Q: The target is a glycosyl transferase from Bacillota.

Target sequence: MLNKNINIKVILLQLKMFYRTQRDLATAINKTVDAYWNDEIEEKQLVKTIRALHKNNPNKLLKEEKFTTVIQQHCGKRRLEVVKRILDINW

Starting minibinder: NNENAGLTLEEKLEKIGEELIAFGISQTKKVIAQGEPLTPEAIKRIIFRVEIAAFKLLSELEKEEQ

Computed backbone of the complex, before any changes:
């Protein structure tokens, strides 16, 4: 049966597409990456969710093509390496 | 966290490397066992998975060393 699909639905229902602050966006990113690392969502969902969070929250993740200070502090280096890989944002 | 008690940082990093090698082999074998051709795109996805696993293991190591 579809226990992983049930977990995916719960995670998706808890994640908004739009966040008012960079800190709240960072929390959503962390939940998404941690869910993948804990095998709660699959690669396709990880990529889709990270791309949507960036697209629907303009100017909160990147400033002058760099992660904002708030994002760096709250997500941490290793989660942001995941995000960089997914968004293909390197310079 | 006591599983690595007494290990140097170098020994811990060596274990991470061994785990990543085993993971890459396992991911490759899964593609082959499913009858899928080992295309450049399949290899890119395997590389992606190994890289993301490495970021997890390094994050865990860094928390342990604090």
């Amino acid at each position: 049966m579809l226990n992983k699909n049930i977990n995916i639905k719960v995670i998706l229902l808890q994640l908004k597409m739009f966040y008012r602050t960079q800190r709240d966006l960072a929390t959503a990113i962390n939940k998404t990456v941690d869910a993948y690392w804990n095998d709660e969502i699959e690669e396709k969902q990880l990529v889709k969710t990270i791309r949507a969070l960036h697209k629907n929250n303009p100017n909160k993740l990147l400033k002058e093509e760099k992660f904002t200070t708030v994002i760096q502090q709250h997500c941490g280096k290793r989660r942001l390496e995941v995000v960089k890989r997914i968004l293909d944002i390197n310079w | 966290n006591n599983e690595n008690a007494g290990l140097t940082l170098e020994e811990k990093l060596e274990k991470i490397g061994e785990e990543l090698i085993a993971f890459g082999i396992s991911q490759t074998k899964k593609v082959i066992a499913q009858g899928e051709p080992l295309t450049p795109e399949a290899i890119k996805r395997i590389i992606f998975r190994v890289e993301i696993a490495a970021f997890k293991l390094l994050s865990e190591l860094e928390k342990e060393e604090q």

A: Every structure and binding outcome discussed here is a computational prediction, not a measurement.

Q: Is there any binding benefit from mutating the binder's lysine 56 to leucine and glutamate 62 to aspartate?

A: None. The pair is a large predicted liability, with no reliable bound pose. Lys56 originally rests against target Trp37 and hydrogen-bonds to its backbone, while Glu62 forms a salt bridge with target Arg78. Aspartate keeps the charge, but leucine's side chain cannot hydrogen-bond, making it the likelier cause.

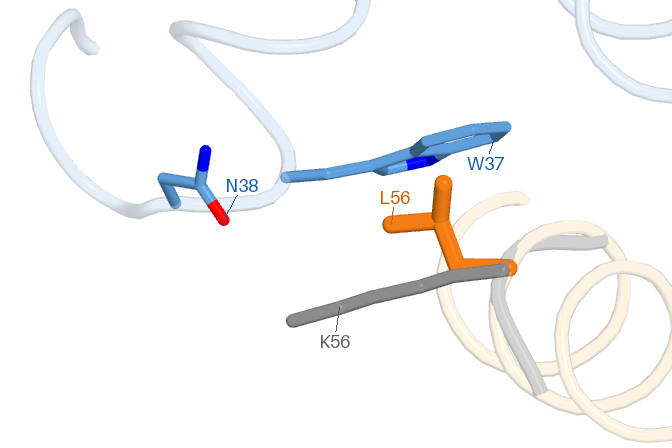
Lysine 56 to leucine, overlaid on the earlier pose, with the old side chain gray, the new one orange, and target Trp37 and Asn38 blue. Only one of the repeated predictions is pictured each time, with dashes for its possible hydrogen bonds; a bond that most other predictions lack is treated as absent in the text.

Q: Could glutamate 51 to leucine and isoleucine 52 to glutamate weaken the interaction?

A: Yes, they likely weaken it greatly, leaving the binder's placement uncertain. Leucine cannot replace Glu51's salt bridge with target Arg85. Ile52 nestles against target Tyr36, Trp37 and Val82, a hydrophobic patch that probably suits a charge poorly.

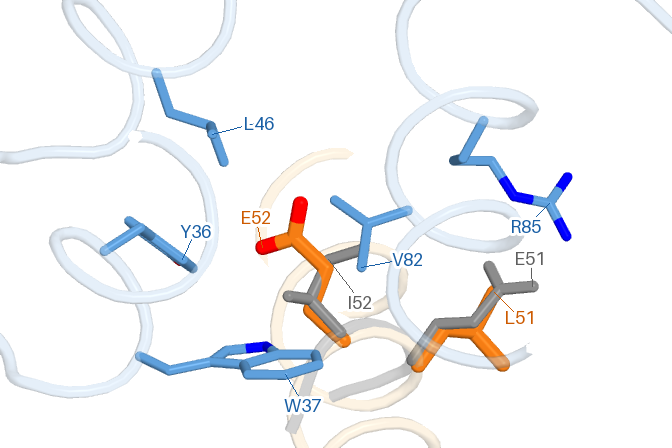
Isoleucine 52 to glutamate and glutamate 51 to leucine, overlaid on the earlier pose beside target Tyr36, Trp37, Val82 and Arg85.

Q: Do phenylalanine 48 to tyrosine and isoleucine 52 to leucine cost us anything?

A: Yes, predicted binding falls, and no dependable pose emerges. Phe48 lies against target Glu43, Arg85 and Ile86. Adding a hydroxyl there and moving a branch at 52 are modest changes, suggesting that at least one site is particular about fit.

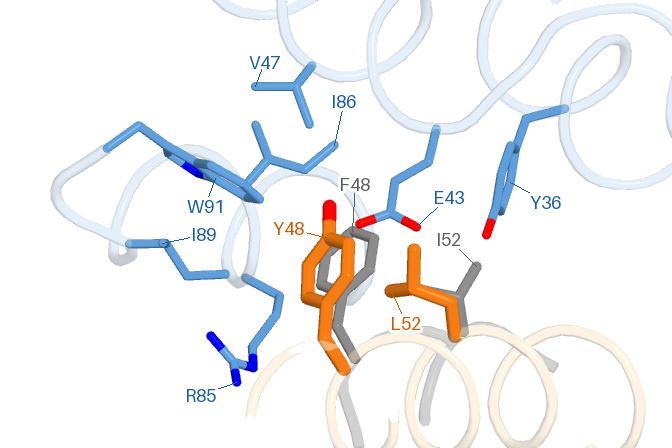
Phenylalanine 48 to tyrosine and isoleucine 52 to leucine, with target Tyr36, Glu43, Arg85 and Ile86.

Q: Does binding rise after arginine 49 to tryptophan and glutamate 51 to glycine?

A: No, it is predicted to stay about flat, so the starting design remains the running best. Trp49 trades a salt bridge with target Glu43 for packing against target Tyr36, Glu43, Leu46 and Val47. Gly51 only grazes target Arg85, which loses its salt bridge but gains backbone hydrogen bonds with binder Ile47 and Phe48. Target Trp37 exchanges its contacts with binder Ile52 for packing against Ser59, and Phe48 leaves target Glu43. Gains and losses may cancel.

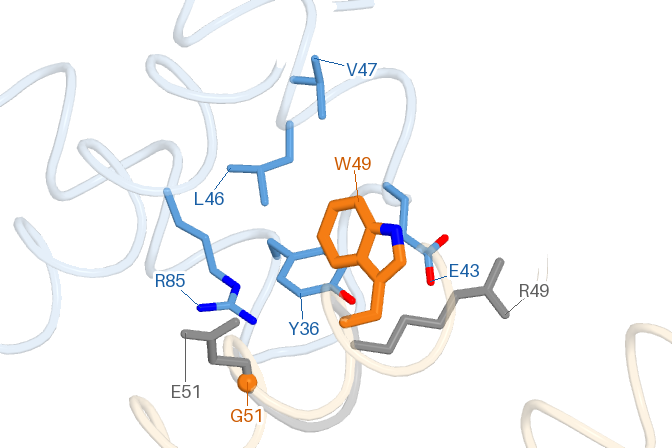
Arginine 49 to tryptophan and glutamate 51 to glycine, with target Tyr36, Glu43, Leu46, Val47 and Arg85.

Q: Is serine 59 to alanine with glutamate 62 to aspartate an upgrade over the running best?

A: Yes, it's a predicted upgrade, and both mutations carry forward. Ala59 still touches target Arg78, Asp62 keeps the salt bridge to it, and binder Arg49 adds packing against target Glu43. Alanine may help by favoring the helix. Aspartate's acceptability here also points toward Leu56 as the first variant's problem.

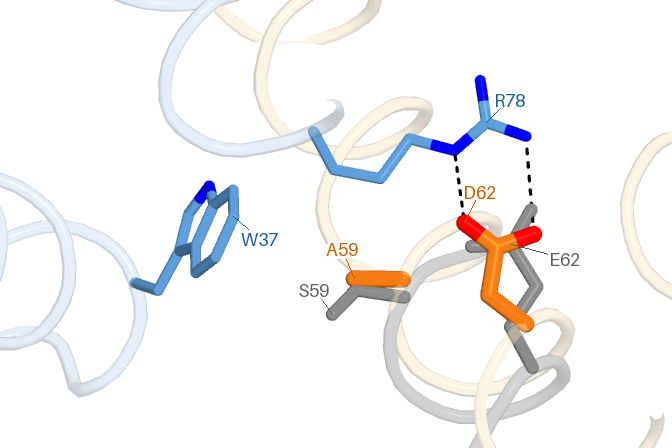
Serine 59 to alanine and glutamate 62 to aspartate, with target Trp37 and Arg78.

Q: Would you keep or drop a variant with glutamate 18 to lysine, glutamine 34 to asparagine and phenylalanine 55 to threonine?

A: Drop it; predicted binding suffers. Positions 18 and 34, in the first helix, have no lasting target contact. Phe55 covers target Glu81 and Val82, whereas threonine keeps Val82 and hydrogen-bonds to target Trp37. Trp37 also gains packing from binder Ala59 but loses its backbone hydrogen bond with Ile52. Losing the broad ring plausibly outweighs the gains.

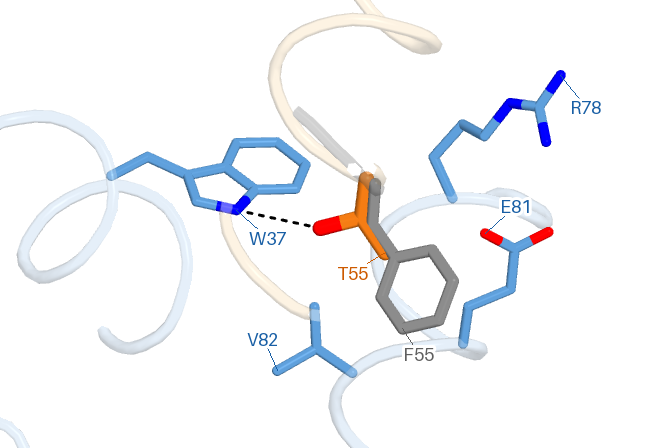
Phenylalanine 55 to threonine, with target Trp37, Arg78, Glu81 and Val82.

Q: Any benefit from lysine 44 to valine, lysine 56 to methionine and leucine 58 to glutamine?

A: None. They are a major liability in the prediction, which finds no convincing complex. Lys44 has no steady partner to lose. Methionine, however, cannot supply Lys56's hydrogen bond to target Trp37, and glutamine puts a polar group where Leu58 leans on target Arg78. Either could matter.

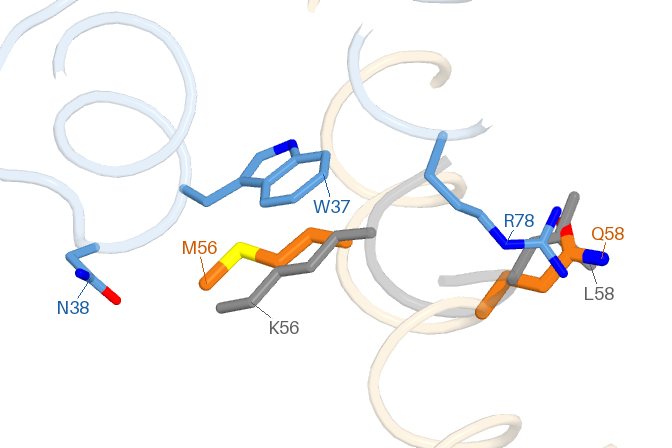
Lysine 56 to methionine and leucine 58 to glutamine, with target Trp37, Asn38 and Arg78.

Q: Could glutamate 51 to serine and aspartate 62 to tyrosine weaken the interaction?

A: Yes, it is expected to weaken sharply, with no trustworthy pose. These mutations remove the acids paired with target Arg85 and Arg78. The earlier Gly51 variant holds level, though perhaps helped by Trp49, so losing Glu51 may not be the whole explanation.

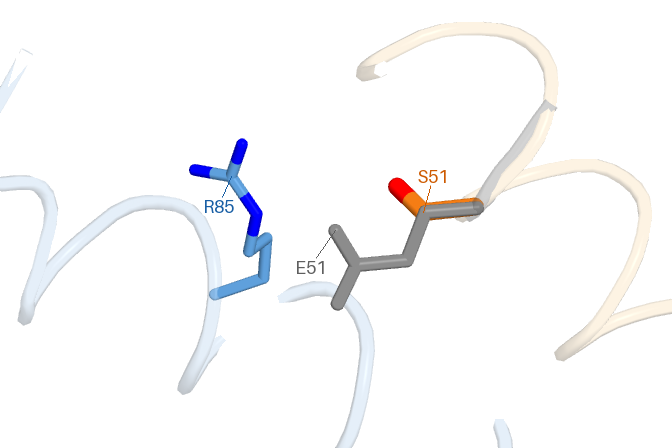
Glutamate 51 to serine, overlaid on the earlier pose beside target Arg85.

Q: Do leucine 58 to tyrosine and alanine 59 to valine cost any binding?

A: Yes, the predicted loss is large, and the docking becomes uncertain. Both original residues sit against target Arg78. Larger replacements may crowd it, and valine's branching near the backbone also suits a helix less well than alanine does.

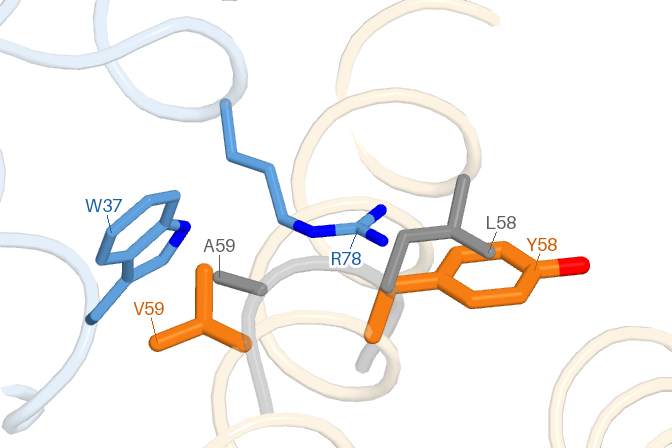
Alanine 59 to valine and leucine 58 to tyrosine, with target Trp37 and Arg78.

Q: Does binding rise after arginine 45 to tyrosine and glutamate 51 to tryptophan?

A: No, computed binding falls steeply, without a reliable arrangement. Arg45 only brushes target Glu43, but Glu51 both packs and pairs its charge with target Arg85. Tryptophan removes that charge and, unlike glycine, adds bulk that may not fit. Tyr45 could also contribute.

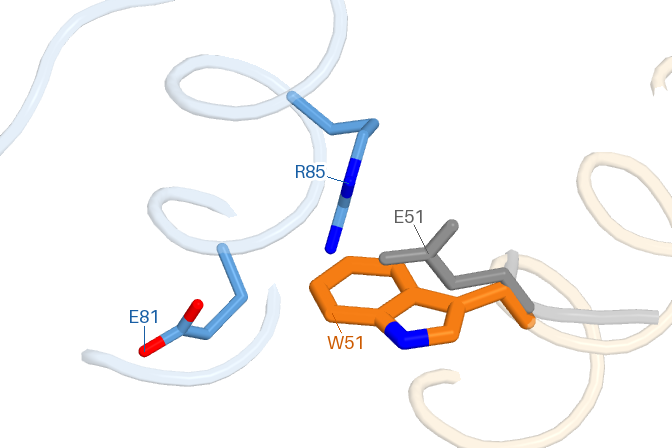
Glutamate 51 to tryptophan, with target Glu81 and Arg85.

Q: Is glutamate 11 to glutamine with arginine 45 to leucine an upgrade?

A: Yes, modelled binding improves, making this the running best. Leu45 settles against target Glu43, which arginine hardly reaches. Binder Phe48, Ile52 and Ala59 gain packing with target Ile89, Arg85 and Trp37, respectively. Position 11 has no steady target contact either way, so leucine is the likelier contributor, perhaps by fitting against Glu43's carbon chain.

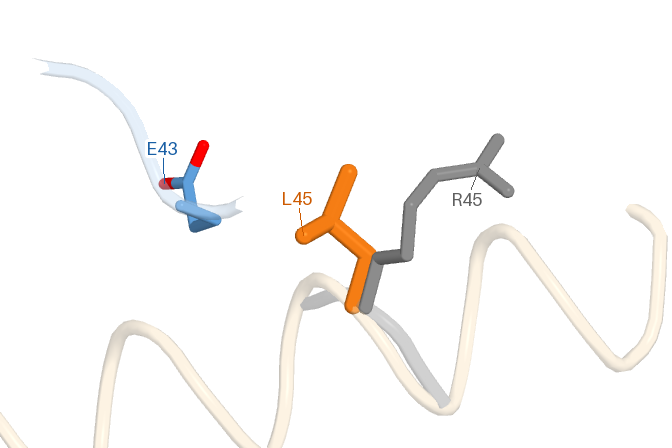
Arginine 45 to leucine, with target Glu43.

Q: Would you keep phenylalanine 48 to glutamine, leucine 58 to tryptophan and alanine 59 to tyrosine?

A: Drop them; predicted binding suffers badly, and no clear pose remains. In the running best, Phe48 contacts target Glu43, Leu46, Arg85, Ile86 and Ile89. Glutamine probably fills that partly hydrophobic site poorly, while big rings at 58 and 59 may crowd target Arg78.

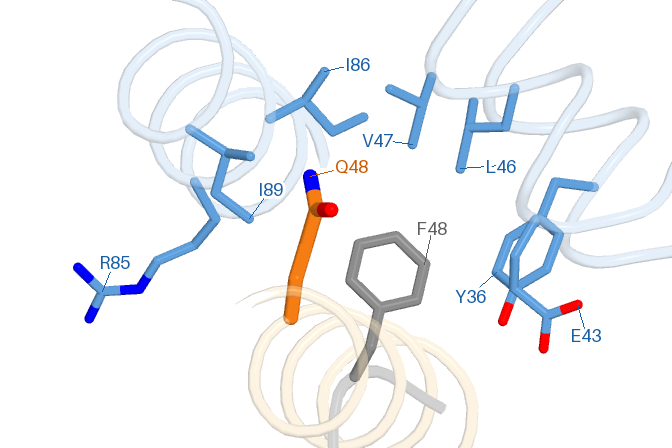
Phenylalanine 48 to glutamine, with target Glu43, Leu46, Arg85, Ile86 and Ile89.

Q: Any benefit from glycine 17 to lysine, alanine 54 to glycine and leucine 61 to valine?

A: Yes, a predicted benefit, and all three join the running best. None touches the target steadily, before or after. Binder Ile52 picks up packing against target Trp37 while Ala59 loses it, and Phe48 leaves target Ile89. These shifts don't clearly explain the gain.

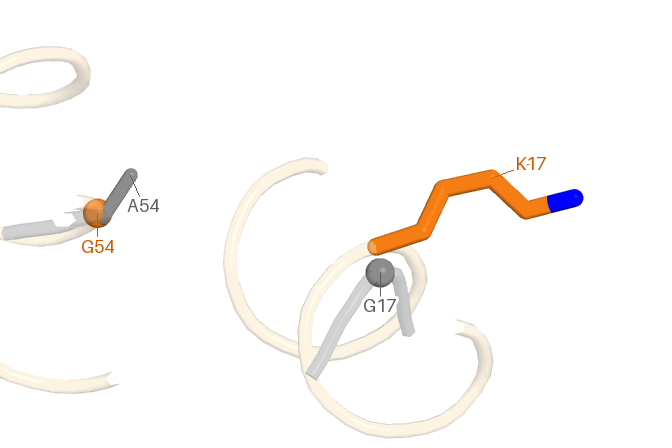
Glycine 17 to lysine and alanine 54 to glycine, with no target residue near enough to draw.

Q: Could isoleucine 16 to valine and alanine 42 to valine weaken the interaction?

A: Unlikely; they are predicted to strengthen it, and both carry forward. Position 16 is in the first helix and 42 in the second, and neither has a persistent target contact in either design. An effect on the binder's own fold is possible, but the contacts offer no explanation.

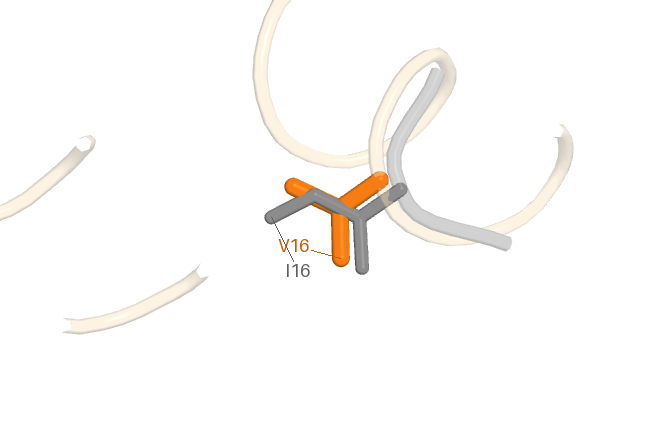
Isoleucine 16 to valine, with no target residue near enough to draw.

Q: Do phenylalanine 48 to isoleucine, phenylalanine 55 to glutamine and leucine 58 to valine cost us anything?

A: Yes, a great deal of predicted binding, along with a credible pose. The variant removes the ring against target Leu46 and Ile86, removes the ring over target Glu81 and Val82, and shortens the side chain beside target Arg78. Lost packing surface is a plausible cause, though no single mutation can be blamed.

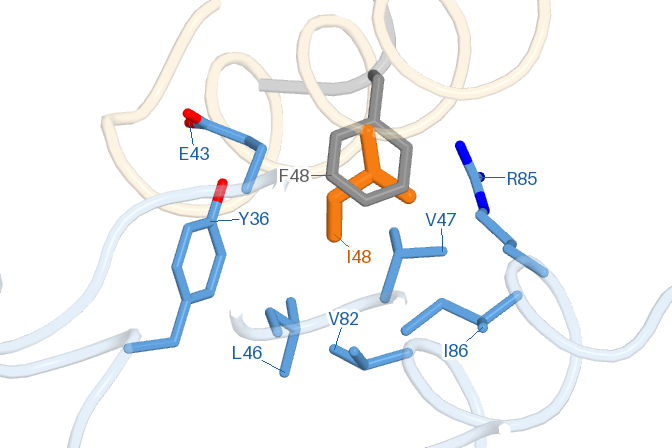
Phenylalanine 48 to isoleucine, with target Glu43, Leu46, Arg85 and Ile86.

Q: Does binding rise after phenylalanine 48 to asparagine and leucine 58 to glutamine?

A: No, it drops heavily in the prediction, and the binder cannot be placed with confidence. Polar amides replace the hydrophobic groups that meet target Leu46 and Ile86 from position 48 and target Arg78 from 58. Burying amides without hydrogen-bond partners is costly, which may explain the drop.

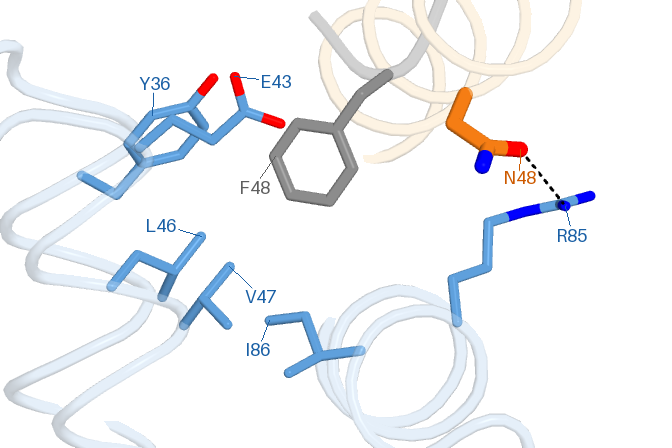
Phenylalanine 48 to asparagine, with target Glu43, Leu46, Arg85 and Ile86.

Q: Is leucine 45 to asparagine with lysine 56 to leucine an upgrade?

A: No, it's a large predicted downgrade, with the bound arrangement unresolved. Asparagine may not reproduce Leu45's packing against target Glu43, and leucine at 56 again removes the amine that bonds to the backbone of target Trp37.

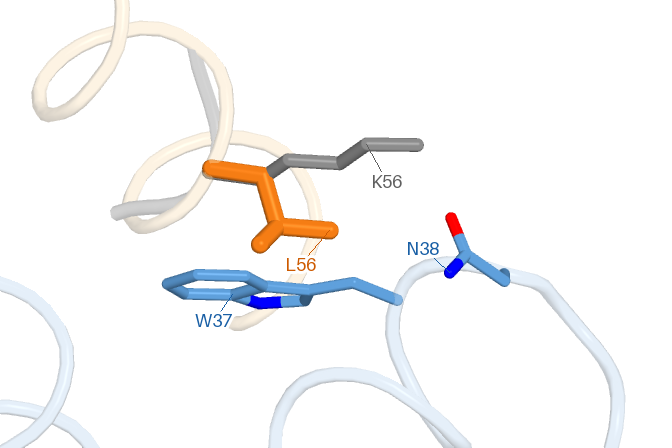
Lysine 56 to leucine, overlaid on the earlier pose beside target Trp37 and Asn38.

Q: Would you keep or drop leucine 45 to phenylalanine with aspartate 62 to serine?

A: Drop it; computed binding suffers severely, leaving no dependable pose. Asp62 both rests against target Arg78 and forms a salt bridge that neutral serine cannot. Phenylalanine may also be too bulky beside target Glu43, and the two effects can't be separated.

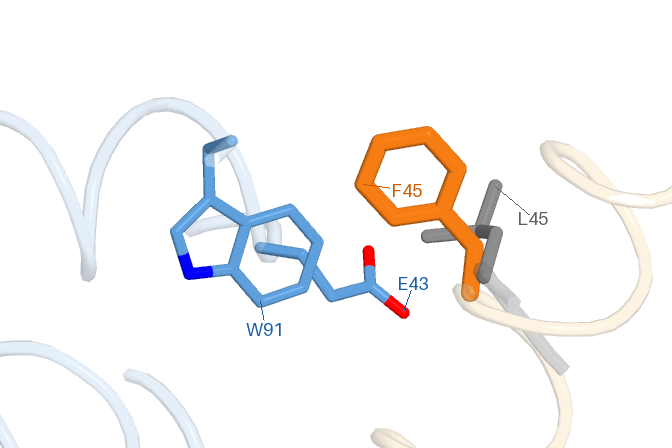
Leucine 45 to phenylalanine, with target Glu43 and Trp91.

Q: Which design is best overall?

A: The variant that adds Val16 and Val42, which also carries Gln11, Lys17, Leu45, Gly54, Ala59, Val61 and Asp62. It is predicted to bind far better than the start, with a confidently modelled interface.

Final sequence: NNENAGLTLEQKLEKVKEELIAFGISQTKKVIAQGEPLTPEVIKLIIFRVEIAGFKLLAEVDKEEQ

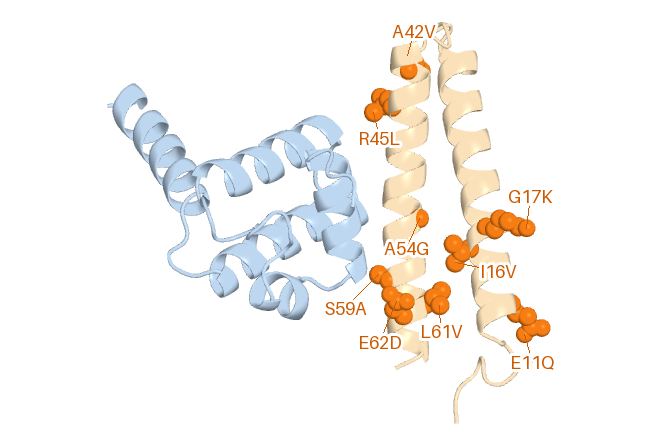
The whole final complex, with the target pale blue, the binder pale orange, and side chains that differ from the start as orange spheres.

Q: What does this target want from a binder?

A: The predictions favor a helix with a hydrophobic center: Phe48 against target Leu46 and Ile86, Ile52 against target Tyr36, Trp37 and Val82, and Phe55 over target Glu81 and Val82. Around it they favor complementary polar groups, with Arg49 pairing with target Glu43, Glu51 with target Arg85, Asp62 with target Arg78, and Lys56 reaching the backbone of target Trp37. Positions 49 and 51 have some latitude, since tryptophan and glycine together leave predicted binding about level.

Nonaromatic hydrophobic side chains complete the favored face: Leu45 beside target Glu43, and Leu58 and little Ala59 beside target Arg78. Positions away from the interface can help too.

The predictions disfavor variants that replace Phe48 or Lys56, make the center polar, remove the acid at 62, or put aromatic rings at 45, 58 or 59. Because the mutations come in groups, each of these preferences is an inference.